The target was a bacterial protein containing a polymerase nucleotidyl transferase domain.

Target sequence: MDKEKIIKILRDNRPLLARHHVRSLSVFGSVVRGKVGPSSDIDVLVEFEPGAAVGLFEFMRLKRELSELLGMEVDLGTPDALHPALRDDILREAVHVA

The binder was an antibody Fv, starting from these chains: VH: DVQLQESGPSLVKPSQTLSLTCSVTGDSVSRGVWSWIRKFPGNRLEYMGFVYSDGGTRYNPSLKSRISITRDTSKNQYYLDLNSVTTEDTATYYCANGRYEYWGQGTLVTVSA VL: DIVLTQSPATLSVTPGNSVSLSCRASQSILSLLHWYQQKSHESPRLLIKYTDDLESGIPSRFSGSGSGTDFTLSINSVETEDFGMYFCQQIYSGSRTFGGGTKLEIK

The two are predicted to dock like this:
Amino acid sequence: MDKEKIIKILRDNRPLLARHHVRSLSVFGSVVRGKVGPSSDIDVLVEFEPGAAVGLFEFMRLKRELSELLGMEVDLGTPDALHPALRDDILREAVHVA
Amino acid sequence: DVQLQESGPSLVKPSQTLSLTCSVTGDSVSRGVWSWIRKFPGNRLEYMGFVYSDGGTRYNPSLKSRISITRDTSKNQYYLDLNSVTTEDTATYYCANGRYEYWGQGTLVTVSA
Amino acid sequence: DIVLTQSPATLSVTPGNSVSLSCRASQSILSLLHWYQQKSHESPRLLIKYTDDLESGIPSRFSGSGSGTDFTLSINSVETEDFGMYFCQQIYSGSRTFGGGTKLEIK
């Protein structure tokens, strides 16, 4: 599944994202570089609405719902949880999808 | 080439646990999403659940109290356990990957006294 | 649960003609609908993902359309290999419900 298809799926189904307090989603990693195979994970960066109290269980629920939506394992992260040494490179590479 | 194959008993008694194995070749169950689906007599299909790369699961709410999907990455297999079966659980059981591109052959399981 | 109603239940067609199969959802499922074919003694085969995304290896005579509650699978110039059952599936809710199927048979 390529980046353009992911964008279309998420854009066509935006109300699904709103249920999880999602402000935006971005993809990075192998999807951006065009190297996605049958068992590849999709690296997704999420930003939540300001003031949303998103705990670990809600975060895990979103991760799994995105995986079900796309039929692929989603590796979900937030900007503040990124390893400091990698954060700037990941944010520079990331492509807004929804 | 990814291949999936179901195995397990063809006959299970009511109130017992139905246990099936999906053997995967050509891909690793340690990555991606893996599922179980069943087809009842009369051509009705039902999604049962997923298992993810971290061992976590999601289940059809209609089965949540009775279903368990697990995996053994060293054997490259994942499993279905369905507890407290009744004759209504008689179906052909399929394993498939998370995008439904690859399916097993299906195995008919009959629940009968 | 979201109910998917497929119509007609059976569709008789002469090879070479075109057909449309309907799937209606009891509530909006956005574009989150897949289509499958299942021939006798075979496993289901994914045809169309997300309403209109043709699966790799599926002939271009198959196409999908719709949104919200109304969805259509179209087969241009039906071939003898196309006869069998066709199912839609919603992936909007956690039950991921299938429709009851349409049997496509030779007229």

The site included two helical stretches, Lys5 to Leu16 and Arg64 to Leu70, along with loop residues around Pro38 and Gly71. Heavy and light chain residues carry the prefixes H: and L:, target residues have none, and numbering is sequential along each chain. All structures and effects described here are unverified predictions from a structural model, not measurements. Each design was compared with its parent, the best sequence up to that point.

## Design 1: H:R99G

With H:R99G, predicted binding improved relative to the parent. In CDR-H3, H:Arg99 had packed against Gly71 and Met72. Glycine instead made a backbone-to-backbone hydrogen bond with Gly71, while L:Leu30 lost contact with Pro15. Removing the long side chain probably let the two backbones meet. This design became the parent.

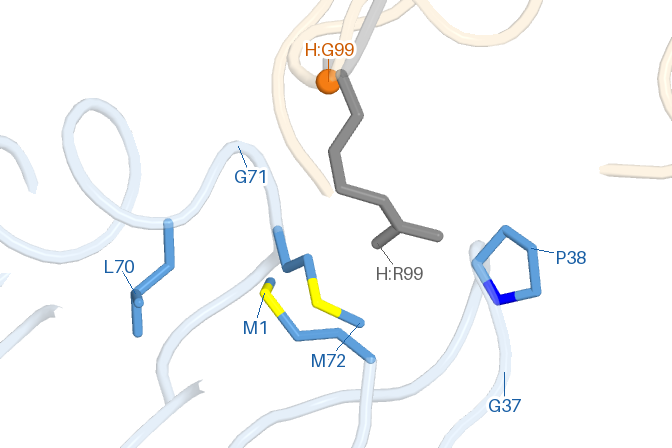
H:R99G near Gly71 and Met72, with the old side chain in gray, the new in orange and target residues in blue. The close-ups each come from a single predicted structure, whose polar contacts are dashed; some don't hold up in repeat predictions, and the text doesn't count them.

## Design 2: H:R31N and L:S31K

H:R31N with L:S31K was predicted to make a far poorer binder. H:Arg31 in CDR-H1 had hydrogen-bonded to the Ser39 backbone, and L:Ser31 in CDR-L1 to Asn13. The variant could not be placed reliably on the target. Asparagine may have been too short or lysine too long to keep those bonds, and the pair was discarded.

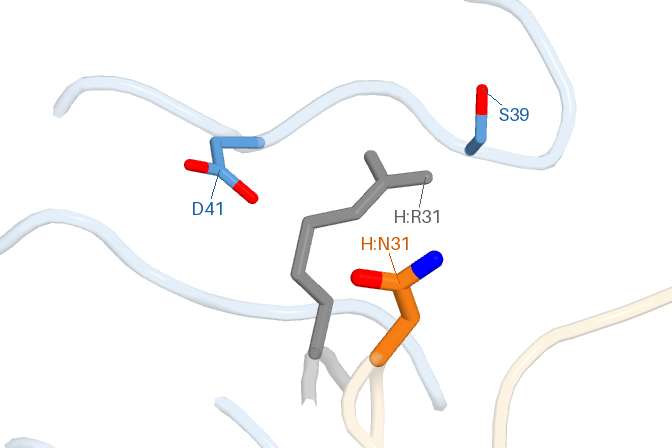
H:R31N near Ser39 and Asp41.

## Design 3: H:R58K

H:R58K bound about as strongly as the parent in the model. In CDR-H2, H:Arg58 had packed against Glu68 and formed a salt bridge with it. Lysine kept only the salt bridge, suggesting that either positive side chain could serve. The parent was retained.

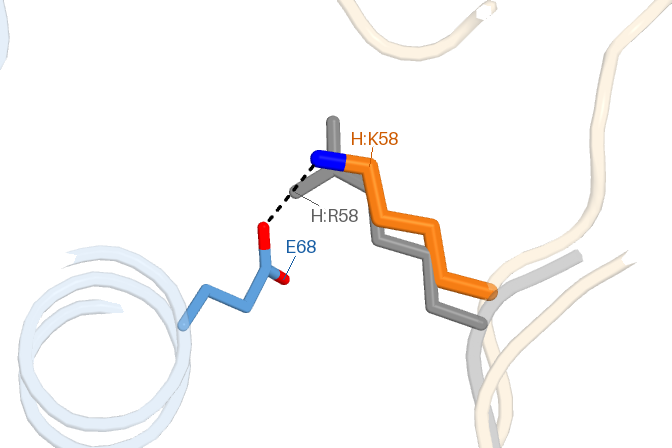
H:R58K near Glu68.

## Design 4: H:D27S and L:Y50S

H:D27S with L:Y50S was expected to weaken binding. Both aspartate and serine at H:27 only grazed Ser39. In CDR-L2, however, L:Tyr50 had packed against Met1, Ile9 and Leu69 and hydrogen-bonded to the backbone of Leu69 and Leu70, whereas serine merely brushed Asn13. Other contacts shifted too, with L:Leu32 trading Leu69 for Leu16. Losing the tyrosine was the likelier cause, though it was not isolated. Neither replacement was kept.

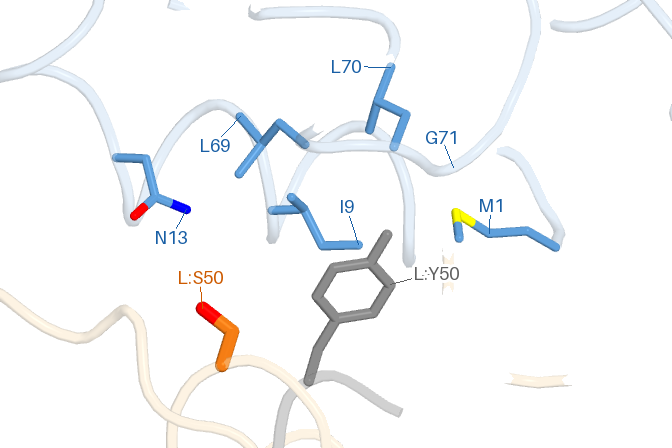
L:Y50S near Ile9, Asn13, Leu69 and Leu70.

## Design 5: L:Y92R

After L:Y92R, predicted binding stayed about the same. L:Tyr92 in CDR-L3 had rested against Leu16, while arginine found no lasting partner. The tyrosine's contact apparently contributed little, and the parent stood.

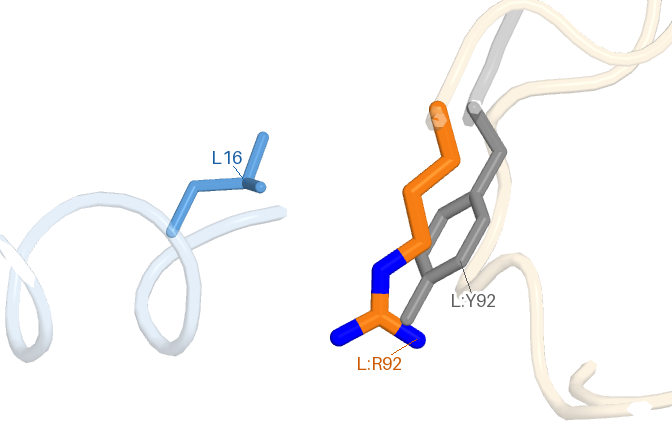
L:Y92R near Leu16.

## Design 6: L:T51G

L:T51G was predicted to leave the binder essentially unchanged. Neither threonine nor glycine at this CDR-L2 position made steady contact with the target, even though it lay between residues that did. The replacement was not adopted.

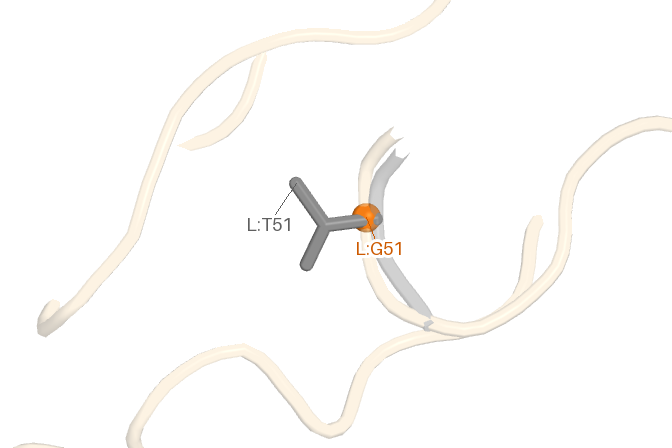
L:T51G, with no target residue close enough to be drawn.

## Design 7: L:L54I

The L:L54I design had about the same modelled affinity as the parent. L:Leu54 in CDR-L2 had only skimmed Lys5, and isoleucine made no persistent contact. Exchanging similar side chains at the rim probably altered little, and leucine stayed.

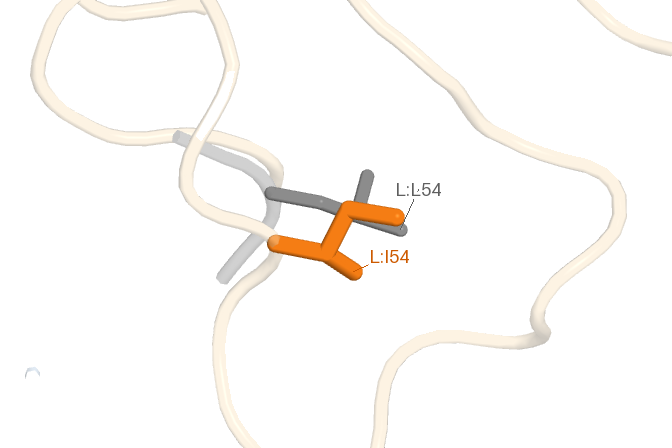
L:L54I, with no target residue close enough to be drawn.

## Design 8: L:D52E and L:R96G

L:D52E with L:R96G was expected to weaken binding greatly. The parent had salt bridges from L:Asp52 in CDR-L2 to Lys8 and from L:Arg96 in CDR-L3 to Glu68. The variant yielded no trustworthy binding arrangement. Glutamate preserved a charge but lengthened its reach, while glycine removed a charge and added flexibility. Either could have been responsible, and both were dropped.

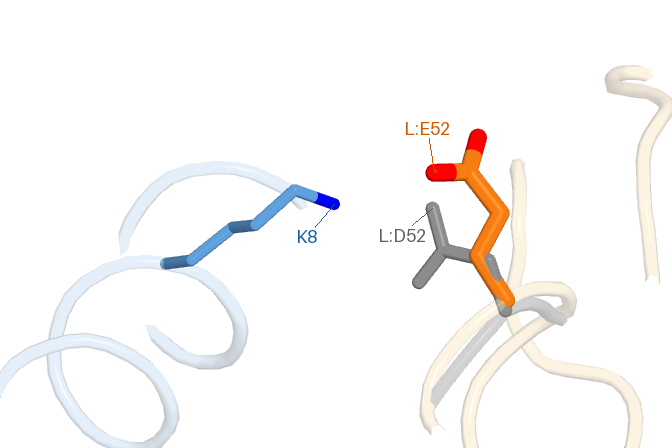
L:D52E near Lys8, with the variant laid onto the earlier design's pose.

## Design 9: H:V33I and L:Y50N

With H:V33I and L:Y50N, predicted binding deteriorated sharply. H:Val33 in CDR-H1 had packed against Ser67, and L:Tyr50 had joined the Ile9 region to the backbone of Leu69 and Leu70. The model gave no dependable placement for the variant. Asparagine plausibly lacked the tyrosine's reach and nonpolar surface, although isoleucine may also have contributed. The parent was retained.

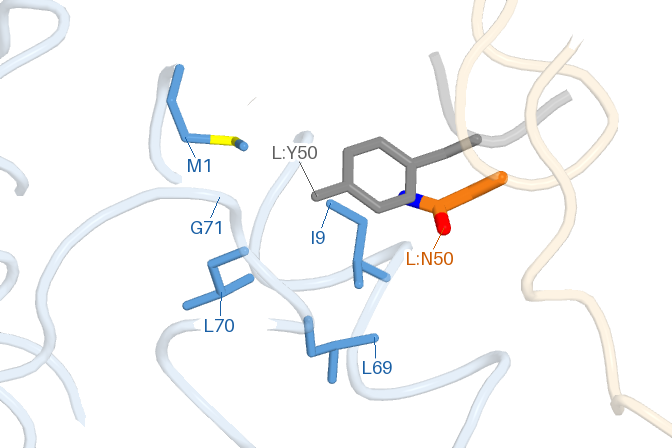
L:Y50N near Ile9, Leu69 and Leu70.

## Design 10: L:Y92D

L:Y92D was predicted to give a binder much like the parent. Aspartate gave up the tyrosine's contact with Leu16 and formed no stable new one. Since either charge was tolerated here, the position seemed permissive. Tyrosine remained.

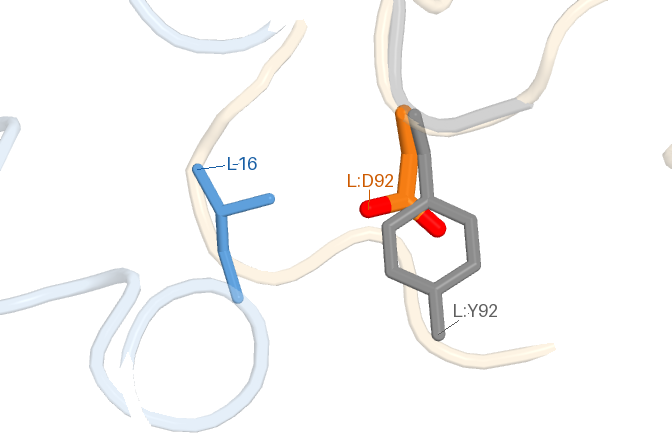
L:Y92D near Leu16.

## Design 11: H:V33L and L:Y92L

The design with H:V33L and L:Y92L bound more strongly in the model. H:Leu33 kept valine's contact with Ser67 and also reached Met72, a suitable nonpolar partner. L:Leu92 packed against Leu16 as tyrosine had. Hydrogen bonds from H:Arg31 to Ser39 and H:Gly32 to Glu73 were lost. The added Met72 packing offered a plausible explanation, but neither replacement was tested alone. Both entered the new parent.

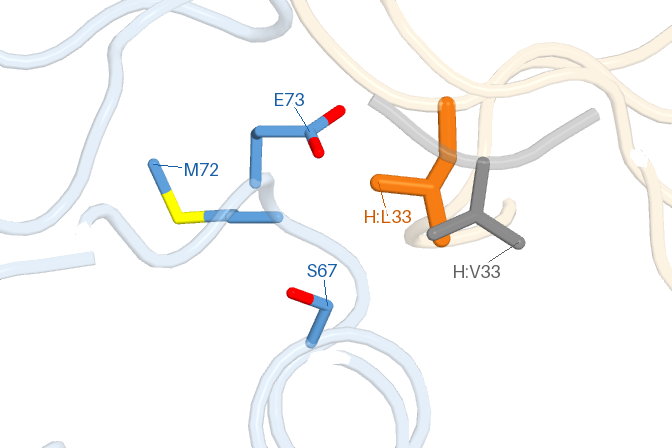
H:V33L near Ser67, Met72 and Glu73.

## Design 12: H:N97T and L:L30E

H:N97T with L:L30E was expected to reduce binding severely. Neither residue at H:97 in CDR-H3 held a steady contact. In CDR-L1, L:Leu30 had packed against Asn13 and Leu16, whereas glutamate only grazed Asp12. The L:Ser31 bond to Asn13 and the L:Asp52 salt bridge to Lys8 also disappeared. Placing an acid near Asp12 may have unsettled this edge, though an indirect effect of threonine remained possible. Both were discarded.

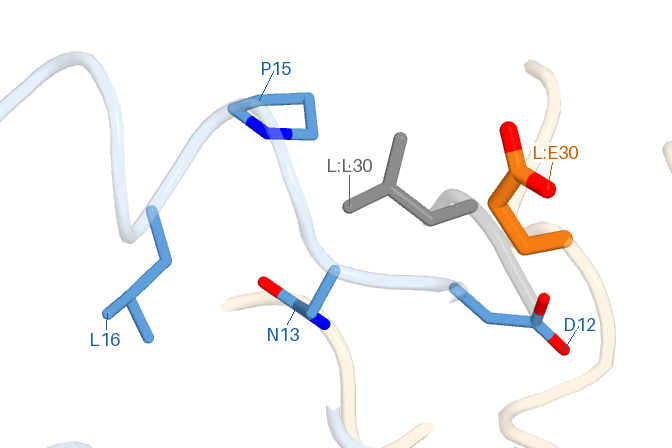
L:L30E near Asp12, Asn13 and Leu16.

## Design 13: H:G32F

With H:G32F, predicted binding declined. H:Gly32 in CDR-H1 had scarcely reached Glu73, while phenylalanine packed against Gly71, Met72 and Glu73. H:Arg31 regained its bond to Ser39, and L:Arg96 formed a salt bridge with Glu68. These gains did not explain the result. The loop may have needed glycine's small size or backbone freedom, and glycine stayed.

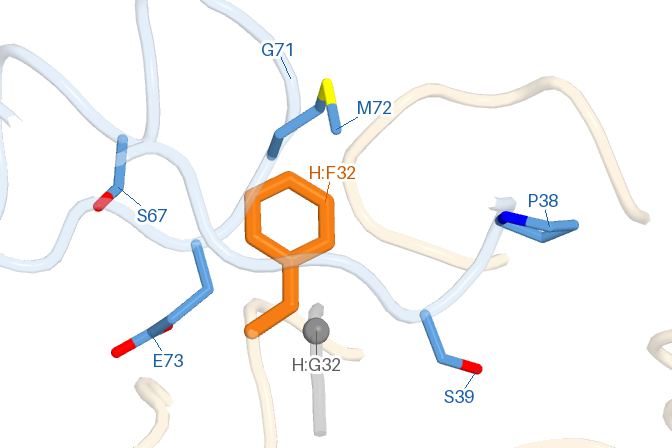
H:G32F near Gly71, Met72 and Glu73.

## Design 14: L:Y50R

L:Y50R was predicted to make a poorer binder. Arginine kept the tyrosine's packing against Ile9 and its hydrogen bond to the Leu69 backbone, but lost the Leu69 packing and the bond to Leu70. L:Leu32 also left Leu69, and polar contacts gained with Glu68 and Glu73 did not compensate. A flexible, charged side chain apparently suited this nonpolar patch less well than a ring. The parent stood.

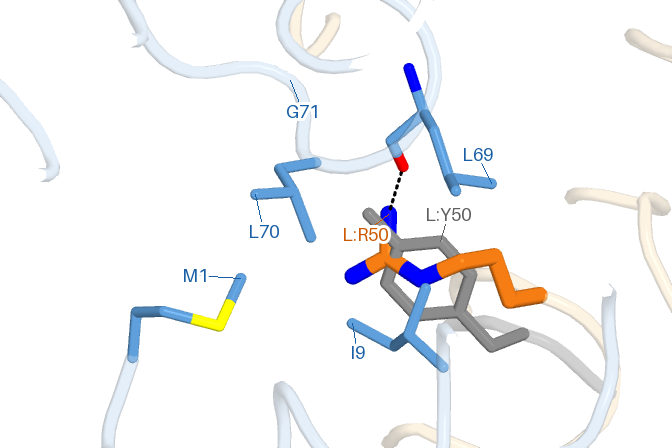
L:Y50R near Ile9, Leu69 and Leu70.

## Design 15: L:Y50T

L:Y50T bound more weakly than the parent in the model. Threonine still touched Ile9 but lost the Leu69 packing and the backbone hydrogen bonds, despite having a hydroxyl. It was probably too short to deliver that group where tyrosine had. Gains at Pro15 and Glu68 elsewhere were insufficient, and tyrosine was kept.

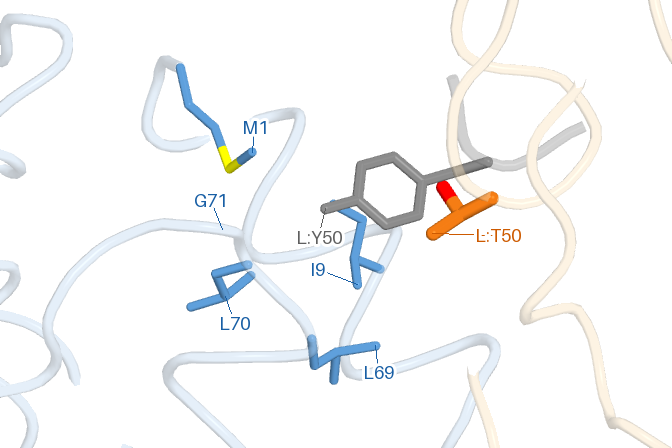
L:Y50T near Ile9, Leu69 and Leu70.

## Design 16: H:R58K and H:G98L

H:R58K with H:G98L was expected to improve binding. H:Lys58 preserved arginine's packing and salt bridge with Glu68. In CDR-H3, H:Gly98 had hardly touched Gly71, whereas leucine packed against both Glu68 and Gly71. H:Trp34 and H:Asn97 also gained contact with Pro38. Because H:R58K alone had been neutral in an earlier parent, leucine probably supplied the benefit by filling space. Both were carried forward.

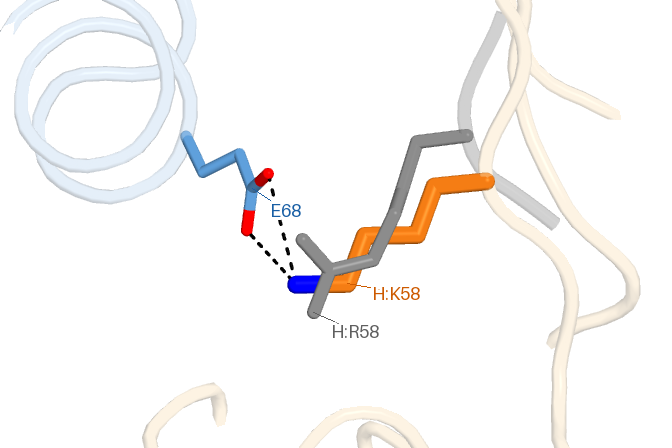
H:R58K near Glu68.

## Design 17: H:D54Y and L:Y50I

With H:D54Y and L:Y50I, predicted binding fell steeply. H:Asp54 in CDR-H2 had formed a salt bridge with Arg64, which tyrosine only brushed. L:Ile50 kept the Ile9 contact but had no hydroxyl for the backbone of Leu69 and Leu70. L:Asp53 also lost its salt bridge to Lys5, and L:Asp52 came close to the like-charged Asp12. Each replacement removed polar interactions, so both may have hurt. Neither was kept.

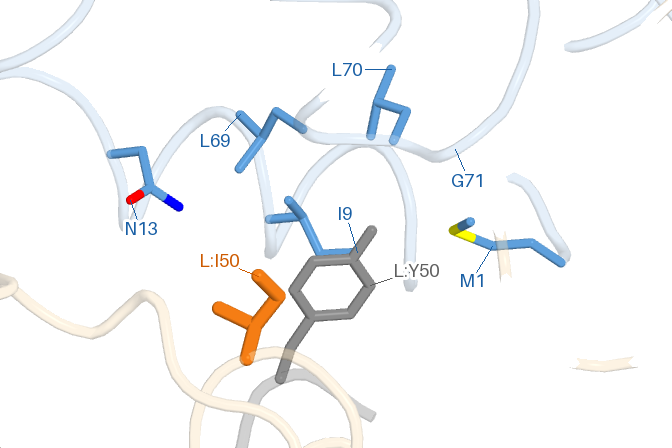
L:Y50I near Ile9, Leu69 and Leu70.

## Design 18: H:F50M and H:Y52F

H:F50M with H:Y52F was predicted to leave a weaker binder. In CDR-H2, H:Phe50 had packed against Glu68, which methionine barely reached. H:Phe52 packed against Arg64 as tyrosine had, and H:Leu33 gained contact with Gly71. Losing the ring beside Glu68 was the more visible cost, but the missing hydroxyl could also have mattered. The parent was retained.

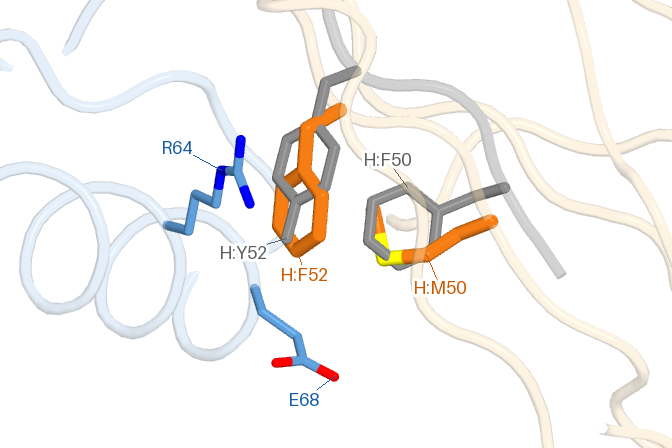
H:F50M and H:Y52F near Arg64 and Glu68.

## The resulting binder and what the target favored

The best overall was design 16, carrying H:V33L, H:R58K, H:G98L, H:R99G and L:Y92L. It had a confidently modelled interface and was predicted to bind far better than the starting antibody.

Final sequences: VH: DVQLQESGPSLVKPSQTLSLTCSVTGDSVSRGLWSWIRKFPGNRLEYMGFVYSDGGTKYNPSLKSRISITRDTSKNQYYLDLNSVTTEDTATYYCANLGYEYWGQGTLVTVSA VL: DIVLTQSPATLSVTPGNSVSLSCRASQSILSLLHWYQQKSHESPRLLIKYTDDLESGIPSRFSGSGSGTDFTLSINSVETEDFGMYFCQQILSGSRTFGGGTKLEIK

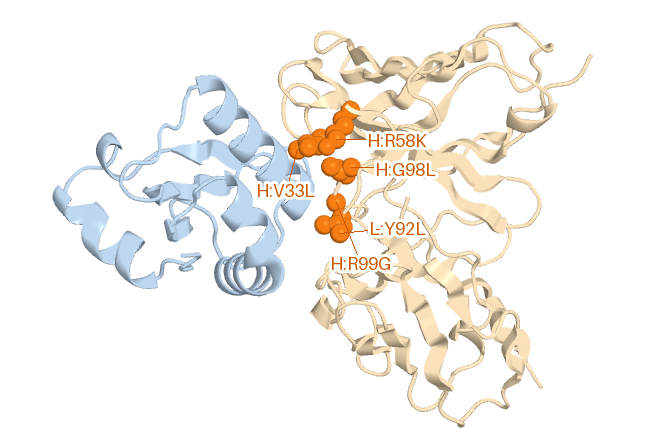
The final complex, with the target in pale blue, the binder in pale orange and side chains that differ from the start as orange spheres.

The predictions favored tyrosine at L:50, with its ring against Ile9 and its hydroxyl reaching the backbone of Leu69 and Leu70. Every design that replaced it fared worse, including those with no other change. Nearby, leucines at L:30, L:32 and L:92 covered Asn13, Leu16 and Leu69, although L:92 was tolerant.

On the heavy chain, the predictions favored glycine at H:32 and H:99, alongside leucine at H:33 against Met72 and at H:98 against Glu68 and Gly71. Aromatic rings at H:50 and H:52 lay against Glu68 and Arg64, while H:Asp27 and H:Trp34 helped hold the Pro38 loop. Complementary charges completed the interface: lysine or arginine at H:58 for Glu68, and aspartates at H:54, L:52 and L:53 for Arg64, Lys8 and Lys5.

The clearest changes to avoid were replacing L:Tyr50 and putting a bulky ring at H:32. Paired replacements also argued, less conclusively, against an acid at L:30, disturbing the salt bridges or the polar contacts of H:Arg31 and L:Ser31, and removing the ring at H:50. Added contact alone did not ensure better predicted binding.